# Design review: a nanobody against an NADPH-dependent F420 reductase

The target is an NADPH-dependent F420 reductase from Pseudomonadota, and the sequence used here may be one domain of it.

Target sequence: MPGKLTGKIVVDATNALRDDWSPLPLGADGSAAQQISRLLPGVRLVKCFNTVFADIMTPERIDRAGHAVTAFIAGDDAEANAAVAEIAASAGFAPLVTGALNNAHYLEAMAHLNIQIAVVRGGGTNAGFVYHRVGA

The binder is a nanobody (VHH), numbered sequentially along its chain rather than by an antibody scheme.

Starting design: DVQLVESGGGLVQPGGSLRLSCAASGDMSLYLLMGWYRQAPGKQRELVATIMANGRTNYADSVKGRFTISRDNAKNTVYLQMNSLRPEDTAVYYCNAFVLPLGGLMVIYWGQGTLVTVSS

This is the structural model for those sequences.
């Protein structure tokens, strides 16, 4: 399987979680995405969709008019990032390239916060982040 | 491994029609989104049309009303019906797919392309 992915764009939507949905500490090692990149040498890894709950990814949720949830993107390969951004836009998300793959730990932390809001505080999973810019 | 094979390209006069086919291998239920891109000589590859697993479609503004994307899951095939063709539609057309083979990891696959030439 890993050798068959060499040269391909691979999108990591994982969040470094324990079985109880609490964060799995990675210490100074960075992010789950960086660990996956080391385990899959030769792939063009892009972090995306990790901040989107599965509930919001369903056809009914994606079809809601006027709700352009941000799909945050991090990766070291600009062409791969652009390809993922186009797919995210086609699926109804607002893509935003945030920078290199070392930004993946911020995106994973955002997902951890999303779980706190949705589960621990009872807000529900029918929610997502929107990066709002004034004048856009 | 996912393989995408395009067919149906060729030479056509302005105002004509062509239907492109993209045969996909494997289990179509894992295909989250499939689509068509095109690349004209000296230009960047651009999105033409996409179709999601649930049947939702999206089109570039330049092809809206002229092109229709569809999928036939029984044949593992996606189609692009291109009507009212113009010289600016001349390009190599590529099929692509966004596929979920393993939990939490998704992969983008591309076909090798089929040439469409719109010329008098």
């Amino acid at each position: 399987m890993p050798g068959k992915l060499t040269g391909k764009i691979v999108v990591d939507a994982t969040n470094a979680l324990r079985d109880d949905w609490s964060p799995l500490p990675l210490g100074a090692d960075g992010s789950a995405a960086q660990q996956i990149s080391r385990l899959l040498p030769g792939v063009r890894l892009v972090k995306c969709f990790n901040t989107v709950f599965a509930d919001i990814m369903t056809p009914e949720r994606i079809d809601r008019a006027g709700h352009a949830v941000t799909a945050f993107i991090a990766g070291d390969d600009a062409e791969a990032n652009a390809a993922v951004a186009e797919i995210a836009a086609s699926a109804g998300f607002a893509p935003l390239v945030t920078g290199a793959l070392n930004n993946a730990h911020y995106l994973e932390a955002m997902a951890h916060l999303n779980i706190q809001i949705a589960v621990v505080r009872g807000g529900g999973t029918n929610a997502g982040f929107v990066y709002h810019r004034v004048g856009a | 491994d996912v393989q995408l094979v395009e067919s149906g390209g060729g030479l056509v006069q302005p105002g004509g029609s062509l239907r492109l086919s993209c045969a996909a291998s494997g289990d179509m239920s894992l295909y989250l989104l499939m689509g068509w891109y095109r690349q004209a000589p000296g230009k960047q590859r651009e999105l033409v049309a996409t179709i999601m697993a649930n049947g939702r479609t999206n089109y570039a503004d330049s092809v809206k009303g002229r092109f229709t994307i569809s999928r036939d899951n029984a044949k593992n095939t996606v189609y692009l019906q291109m009507n009212s063709l113009r010289p600016e539609d001349t390009a190599v057309y590529y099929c692509n797919a966004f596929v979920l083979p393993l939990g939490g990891l998704m992969v983008i696959y591309w076909g090798q392309g089929t040439l469409v030439t719109v010329s008098s």

The site on the target combines a strand from K8 to D12 with helical residues, including L5, I36, P59 and a face formed by A83, E86, I87, S90 and A91. Loop residues M1, A13, T14 and F49 border it.

In the starting design, CDR3 runs along that strand, with binder G104, M106 and I108 making backbone hydrogen bonds to target A13, V11 and I9, respectively. Binder F98 rests against target V11, F49 and I87, while CDR2 and framework residue Y37 meet the helical surface.

All structures and binding effects described here are computed predictions, and none has been measured. Each variant is made from, and compared with, the best design so far, called the template.

## 1. L105→N

With L105→N, the binder is predicted to hold the target far less firmly. The CDR3 leucine lies against target V10, D12 and I36, whereas the asparagine variant cannot be placed on the target with confidence. A polar amide is probably a poor substitute beside the valine and isoleucine. Leucine stays.

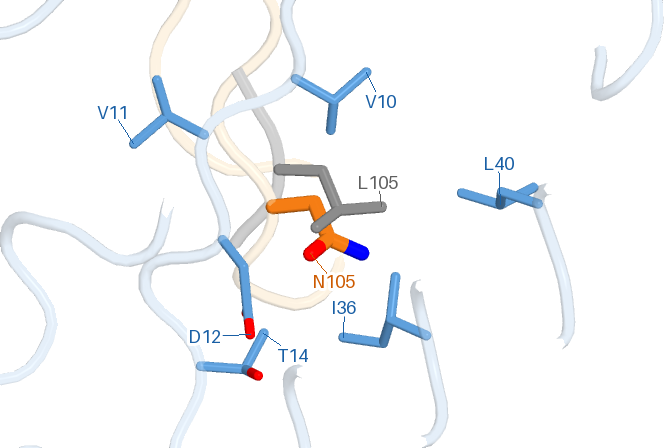
L105→N, with the old side chain in gray, the new one in orange, and target residues including V10, D12 and I36 in blue. In every panel, a dashed line is a polar contact in that particular model; the discussion ignores those that don't recur across predictions.

## 2. G104→R/M106→Y

Think of G104→R/M106→Y as neutral for predicted binding. Both CDR3 positions keep their backbone hydrogen bonds. The arginine adds hydrogen bonds to the backbone of target A13 and F49 and leans on A13 and T14, while the tyrosine also meets A13. Elsewhere, binder L33 gains target S90 and binder L105 loses target I36. The extra contacts bring no net benefit, so the template stands.

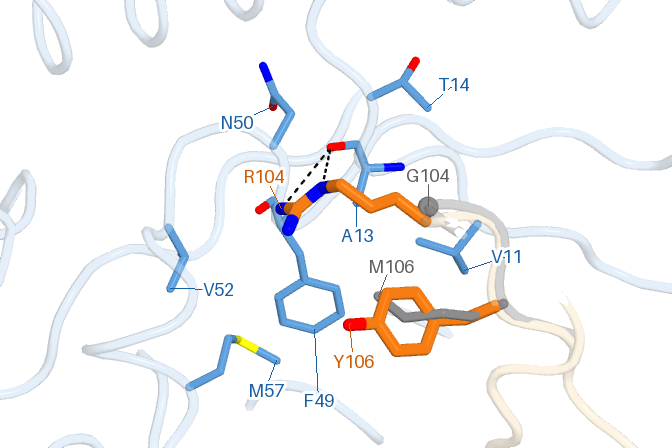
G104→R/M106→Y with target residues including V11, A13, T14 and F49.

## 3. M52→L

On a quick pass, M52→L seems binding-neutral in the model. Either side chain at this CDR2 position touches target A91, which suggests that two nonpolar residues of similar size serve equally well. Methionine is retained.

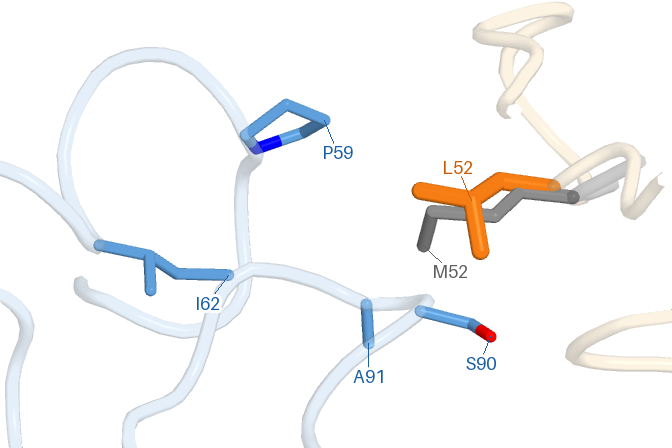
M52→L with target P59, I62, S90 and A91.

## 4. G103→P

With G103→P, the binder is predicted to hold the target more firmly. The CDR3 glycine has no consistent target contact and the proline only grazes target T14, so contacts do little to explain the gain. Proline restricts the backbone and may favor the loop's bound shape just ahead of the strand pairing. This variant becomes the template.

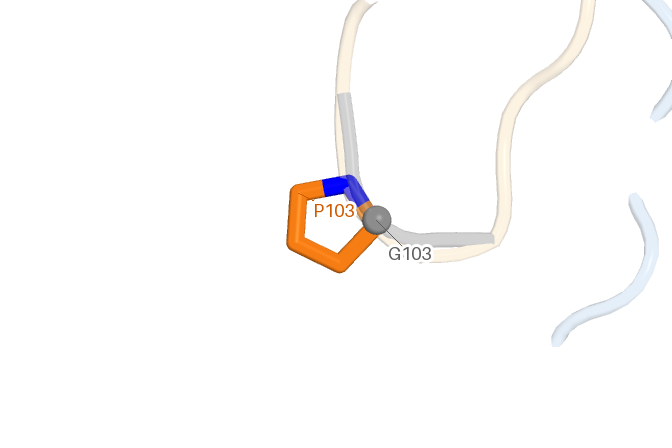
G103→P, with no target residue near enough to be drawn.

## 5. M34→T/A53→R

Think of M34→T/A53→R as making little difference to computed binding. Neither position, in CDR1 and CDR2 respectively, engages the target steadily before or after mutation. Binder L105 loses its contact with target V10 at no evident cost. The pair is not carried forward.

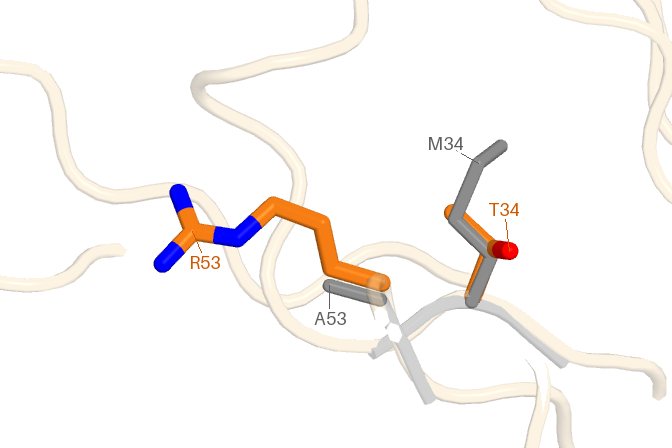
M34→T/A53→R, with no target residue within drawing range.

## 6. I108→P

With I108→P, the modelled hold on the target is far weaker. The CDR3 isoleucine hydrogen-bonds to the backbone of target I9 and nestles against I9, A83 and I87. Proline still touches I9 and I87, but it has no amide hydrogen to donate, and the bond disappears.

The binder also shifts. Its D1 forms a salt bridge with target K8, and its Y37 and N58 reach target S90 and P59, respectively. Meanwhile, binder T50 leaves target S90, and binder M52 leaves target P59 and A91. Disrupted strand pairing probably outweighs the new contacts, and isoleucine stays.

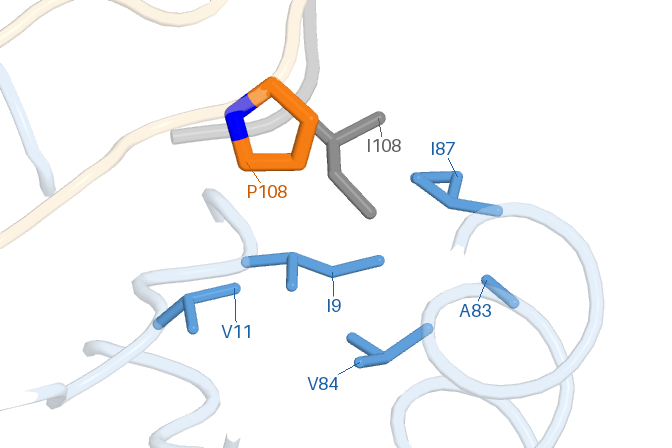
I108→P with target I9, V11, A83, V84 and I87.

## 7. N58→T

At a glance, N58→T seems to leave predicted binding where it is. The CDR2 asparagine only brushes target S90, and threonine sits more fully against it. However, binder M52 loses target P59 and binder L105 loses target V10, so the changes may cancel. The template is unchanged.

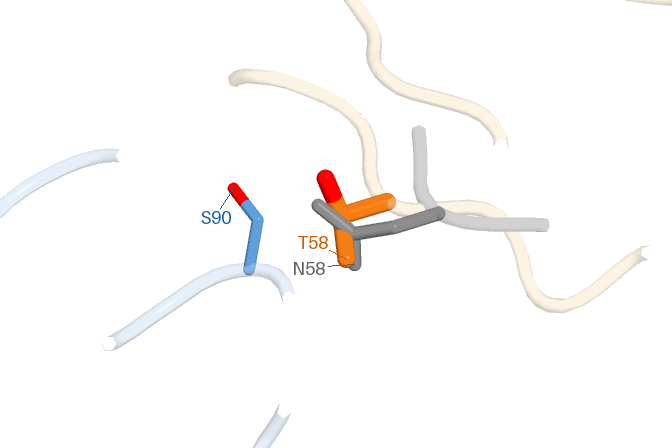
N58→T beside target S90.

## 8. G104→W

Think of G104→W as a downgrade to predicted binding. Tryptophan keeps the backbone bond to target A13 and adds contact with A13 and T14, but binder M52 loses target P59 and binder M106 loses target F49. Size alone is a doubtful explanation, since arginine is tolerated here alongside M106→Y. The broad, rigid indole may be harder to accommodate. Glycine stays.

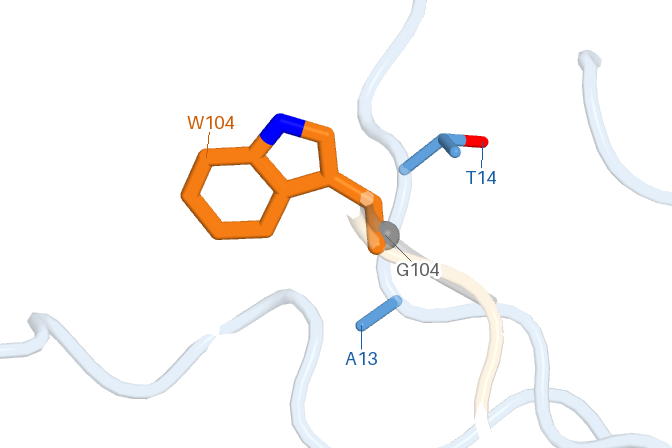
G104→W beside target A13 and T14.

## 9. P101→Y/L105→I

On a quick pass, P101→Y/L105→I seems to help modelled binding. In CDR3, P101 has no lasting target contact, whereas tyrosine reaches target M1 and L5. Isoleucine at 105 keeps target D12 and trades V10 for T14. Binder M52 and M106 lose target P59 and F49, respectively.

An aromatic ring covering additional nonpolar surface is a plausible source of the gain, but neither mutation is tested alone, so the credit belongs to the pair. Both join P103 in the template.

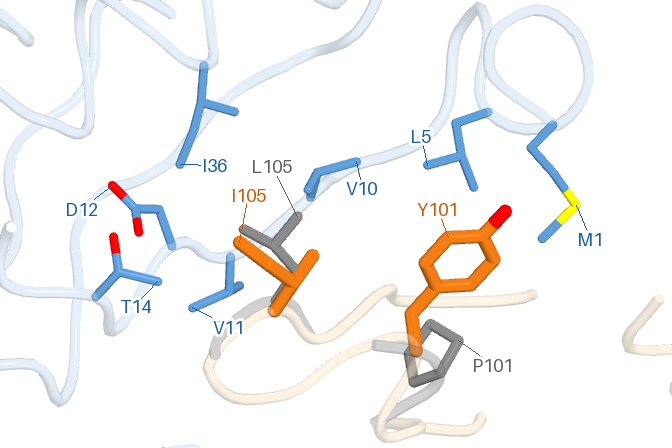
P101→Y/L105→I with target residues including M1, L5, V10, D12 and T14.

## 10. R56→D

With R56→D, the binder is expected to hold the target about as firmly. The CDR2 arginine skims target P59, S90, A91 and G92, while aspartate settles against P59. Tolerance of a charge reversal suggests that charge matters little here. Arginine is retained.

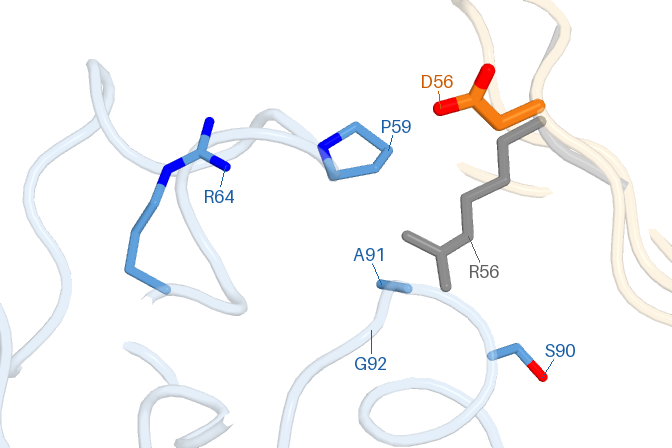
R56→D with target P59, R64, S90, A91 and G92.

## 11. G104→F

Think of G104→F as a neutral mutation for computed binding. Phenylalanine preserves the backbone bond to target A13 and lies against A13 and T14, while binder I105 gives up target T14. Its ring may fit more easily than tryptophan's, although the two are tested on different templates. The template keeps glycine.

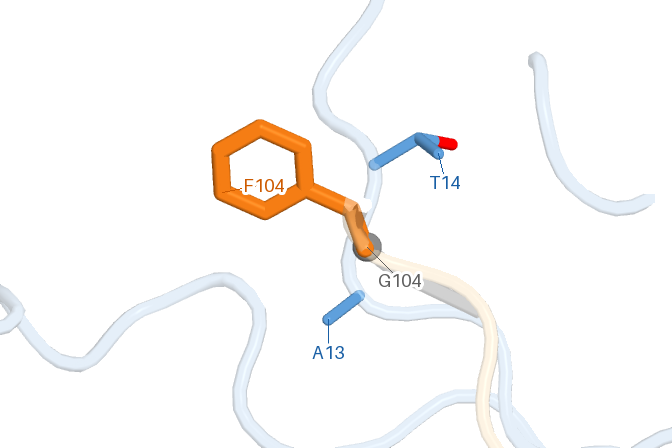
G104→F beside target A13 and T14.

## 12. R56→H

At first look, R56→H seems binding-neutral in the prediction. Like aspartate, histidine replaces arginine's glancing contacts with a closer one to target P59. Three quite different side chains fare alike, suggesting a peripheral position. The mutation is not kept.

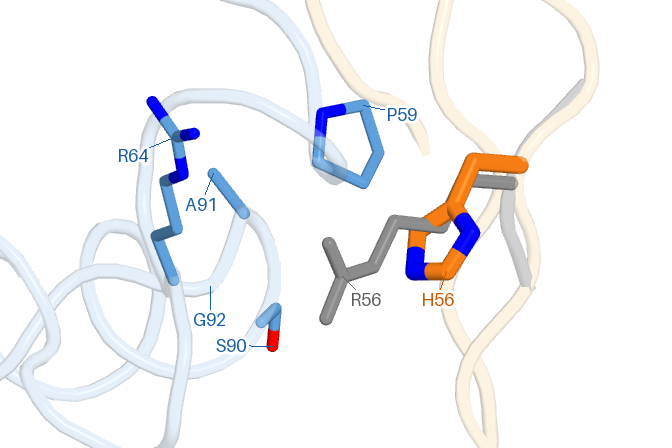
R56→H with target P59, R64, S90, A91 and G92.

## 13. Y109→F

With Y109→F, the predicted hold is about as firm as before. Both rings at this CDR3 position rest on target K8, so the hydroxyl appears dispensable. Binder L47 and M106 pick up target E86 and F49, respectively, while binder I105 loses target T14. Tyrosine stays.

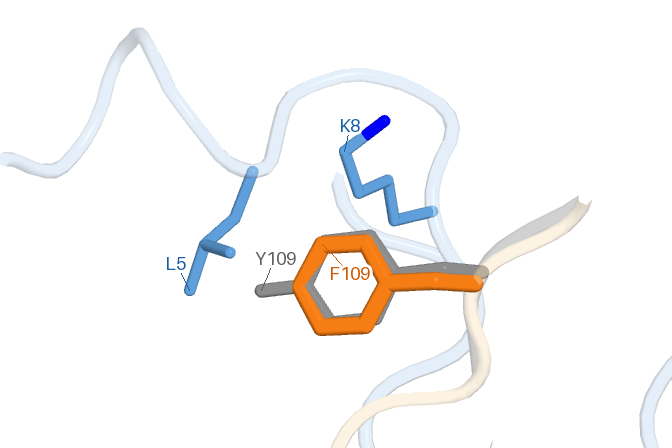
Y109→F beside target L5 and K8.

## 14. M106→Y

Think of M106→Y on its own as neutral for modelled binding. The backbone bond to target V11 persists as the side-chain contact moves from V11 to A13, and binder L33 gains target S90. Backbone pairing may matter more here than the choice between these side chains. The template keeps methionine.

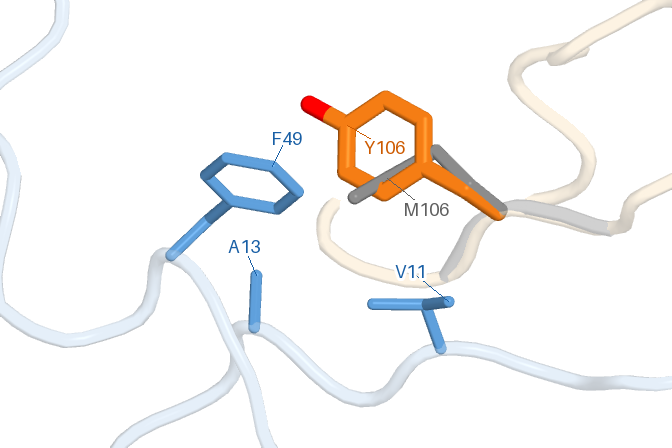
M106→Y with target V11, A13 and F49.

## 15. G104→A/I108→W

On a quick pass, G104→A/I108→W seems to hurt predicted binding badly. Both backbone bonds survive. Alanine adds contact with target A13 and T14, and tryptophan touches target A83 as well as I9 and I87. Binder L33, L47 and M106 gain target I87, E86 and F49, respectively, but binder Y101 loses target M1 and L5, and binder I105 loses target T14.

A bulky indole between the target's strand and helix may displace the rest of CDR3, although the alanine's share cannot be separated out. Neither mutation is carried forward.

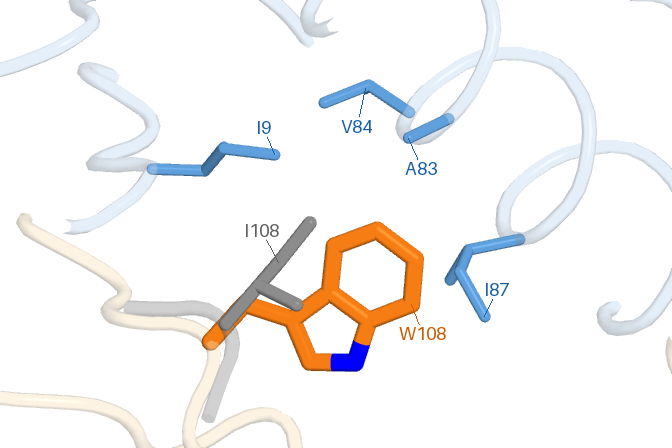
I108→W with target I9, A83, V84 and I87.

## 16. Y109→W

With Y109→W, the binder is predicted to hold the target about as firmly. Tryptophan keeps the contact with target K8 and extends to L5 without a clear benefit. Any of the three rings tried seems adequate against the lysine. The template is unchanged.

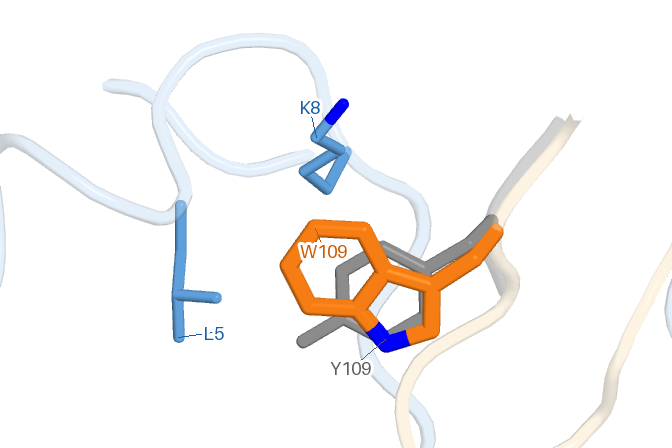
Y109→W beside target L5 and K8.

## The resulting design

The best design is variant 9, which carries P101→Y/G103→P/L105→I relative to the start. Its predicted binding is far better than the starting design's, and its interface is modelled with confidence.

Final design: DVQLVESGGGLVQPGGSLRLSCAASGDMSLYLLMGWYRQAPGKQRELVATIMANGRTNYADSVKGRFTISRDNAKNTVYLQMNSLRPEDTAVYYCNAFVLYLPGIMVIYWGQGTLVTVSS

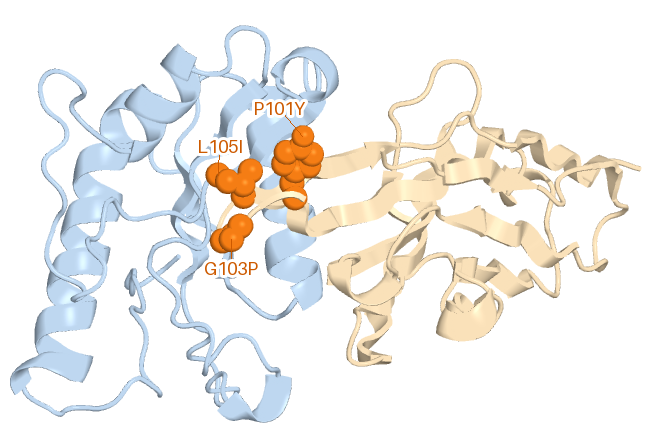
The whole final complex, with the target in pale blue, the binder in pale orange, and side chains that differ from the start as orange spheres.

## What this target wants from a binder

The predictions favor a CDR3 that pairs with the target strand, through backbone bonds from binder positions 104, 106 and 108 to target A13, V11 and I9. Along that loop, they favor isoleucine at 108, an aliphatic side chain at 105 and proline at 103. Tyrosine at 101, which covers target M1 and L5, is favored together with I105.

Binder F98 and V107 supply further nonpolar contact, and binder Y37 hydrogen-bonds to target E86. Binder T50 and N54 meet target S90 and P59, respectively. None of these positions is varied, so their preferences remain open. Binder position 109 accepts each aromatic tried, and the substitutions at 52, 56, 58 and 106 make little predicted difference.

The predictions disfavor polar asparagine at binder position 105, proline at 108, tryptophan at 104 and the G104→A/I108→W pair. Added contacts alone are a poor guide, and the favored designs keep both the strand pairing and the moderately sized nonpolar side chains along it.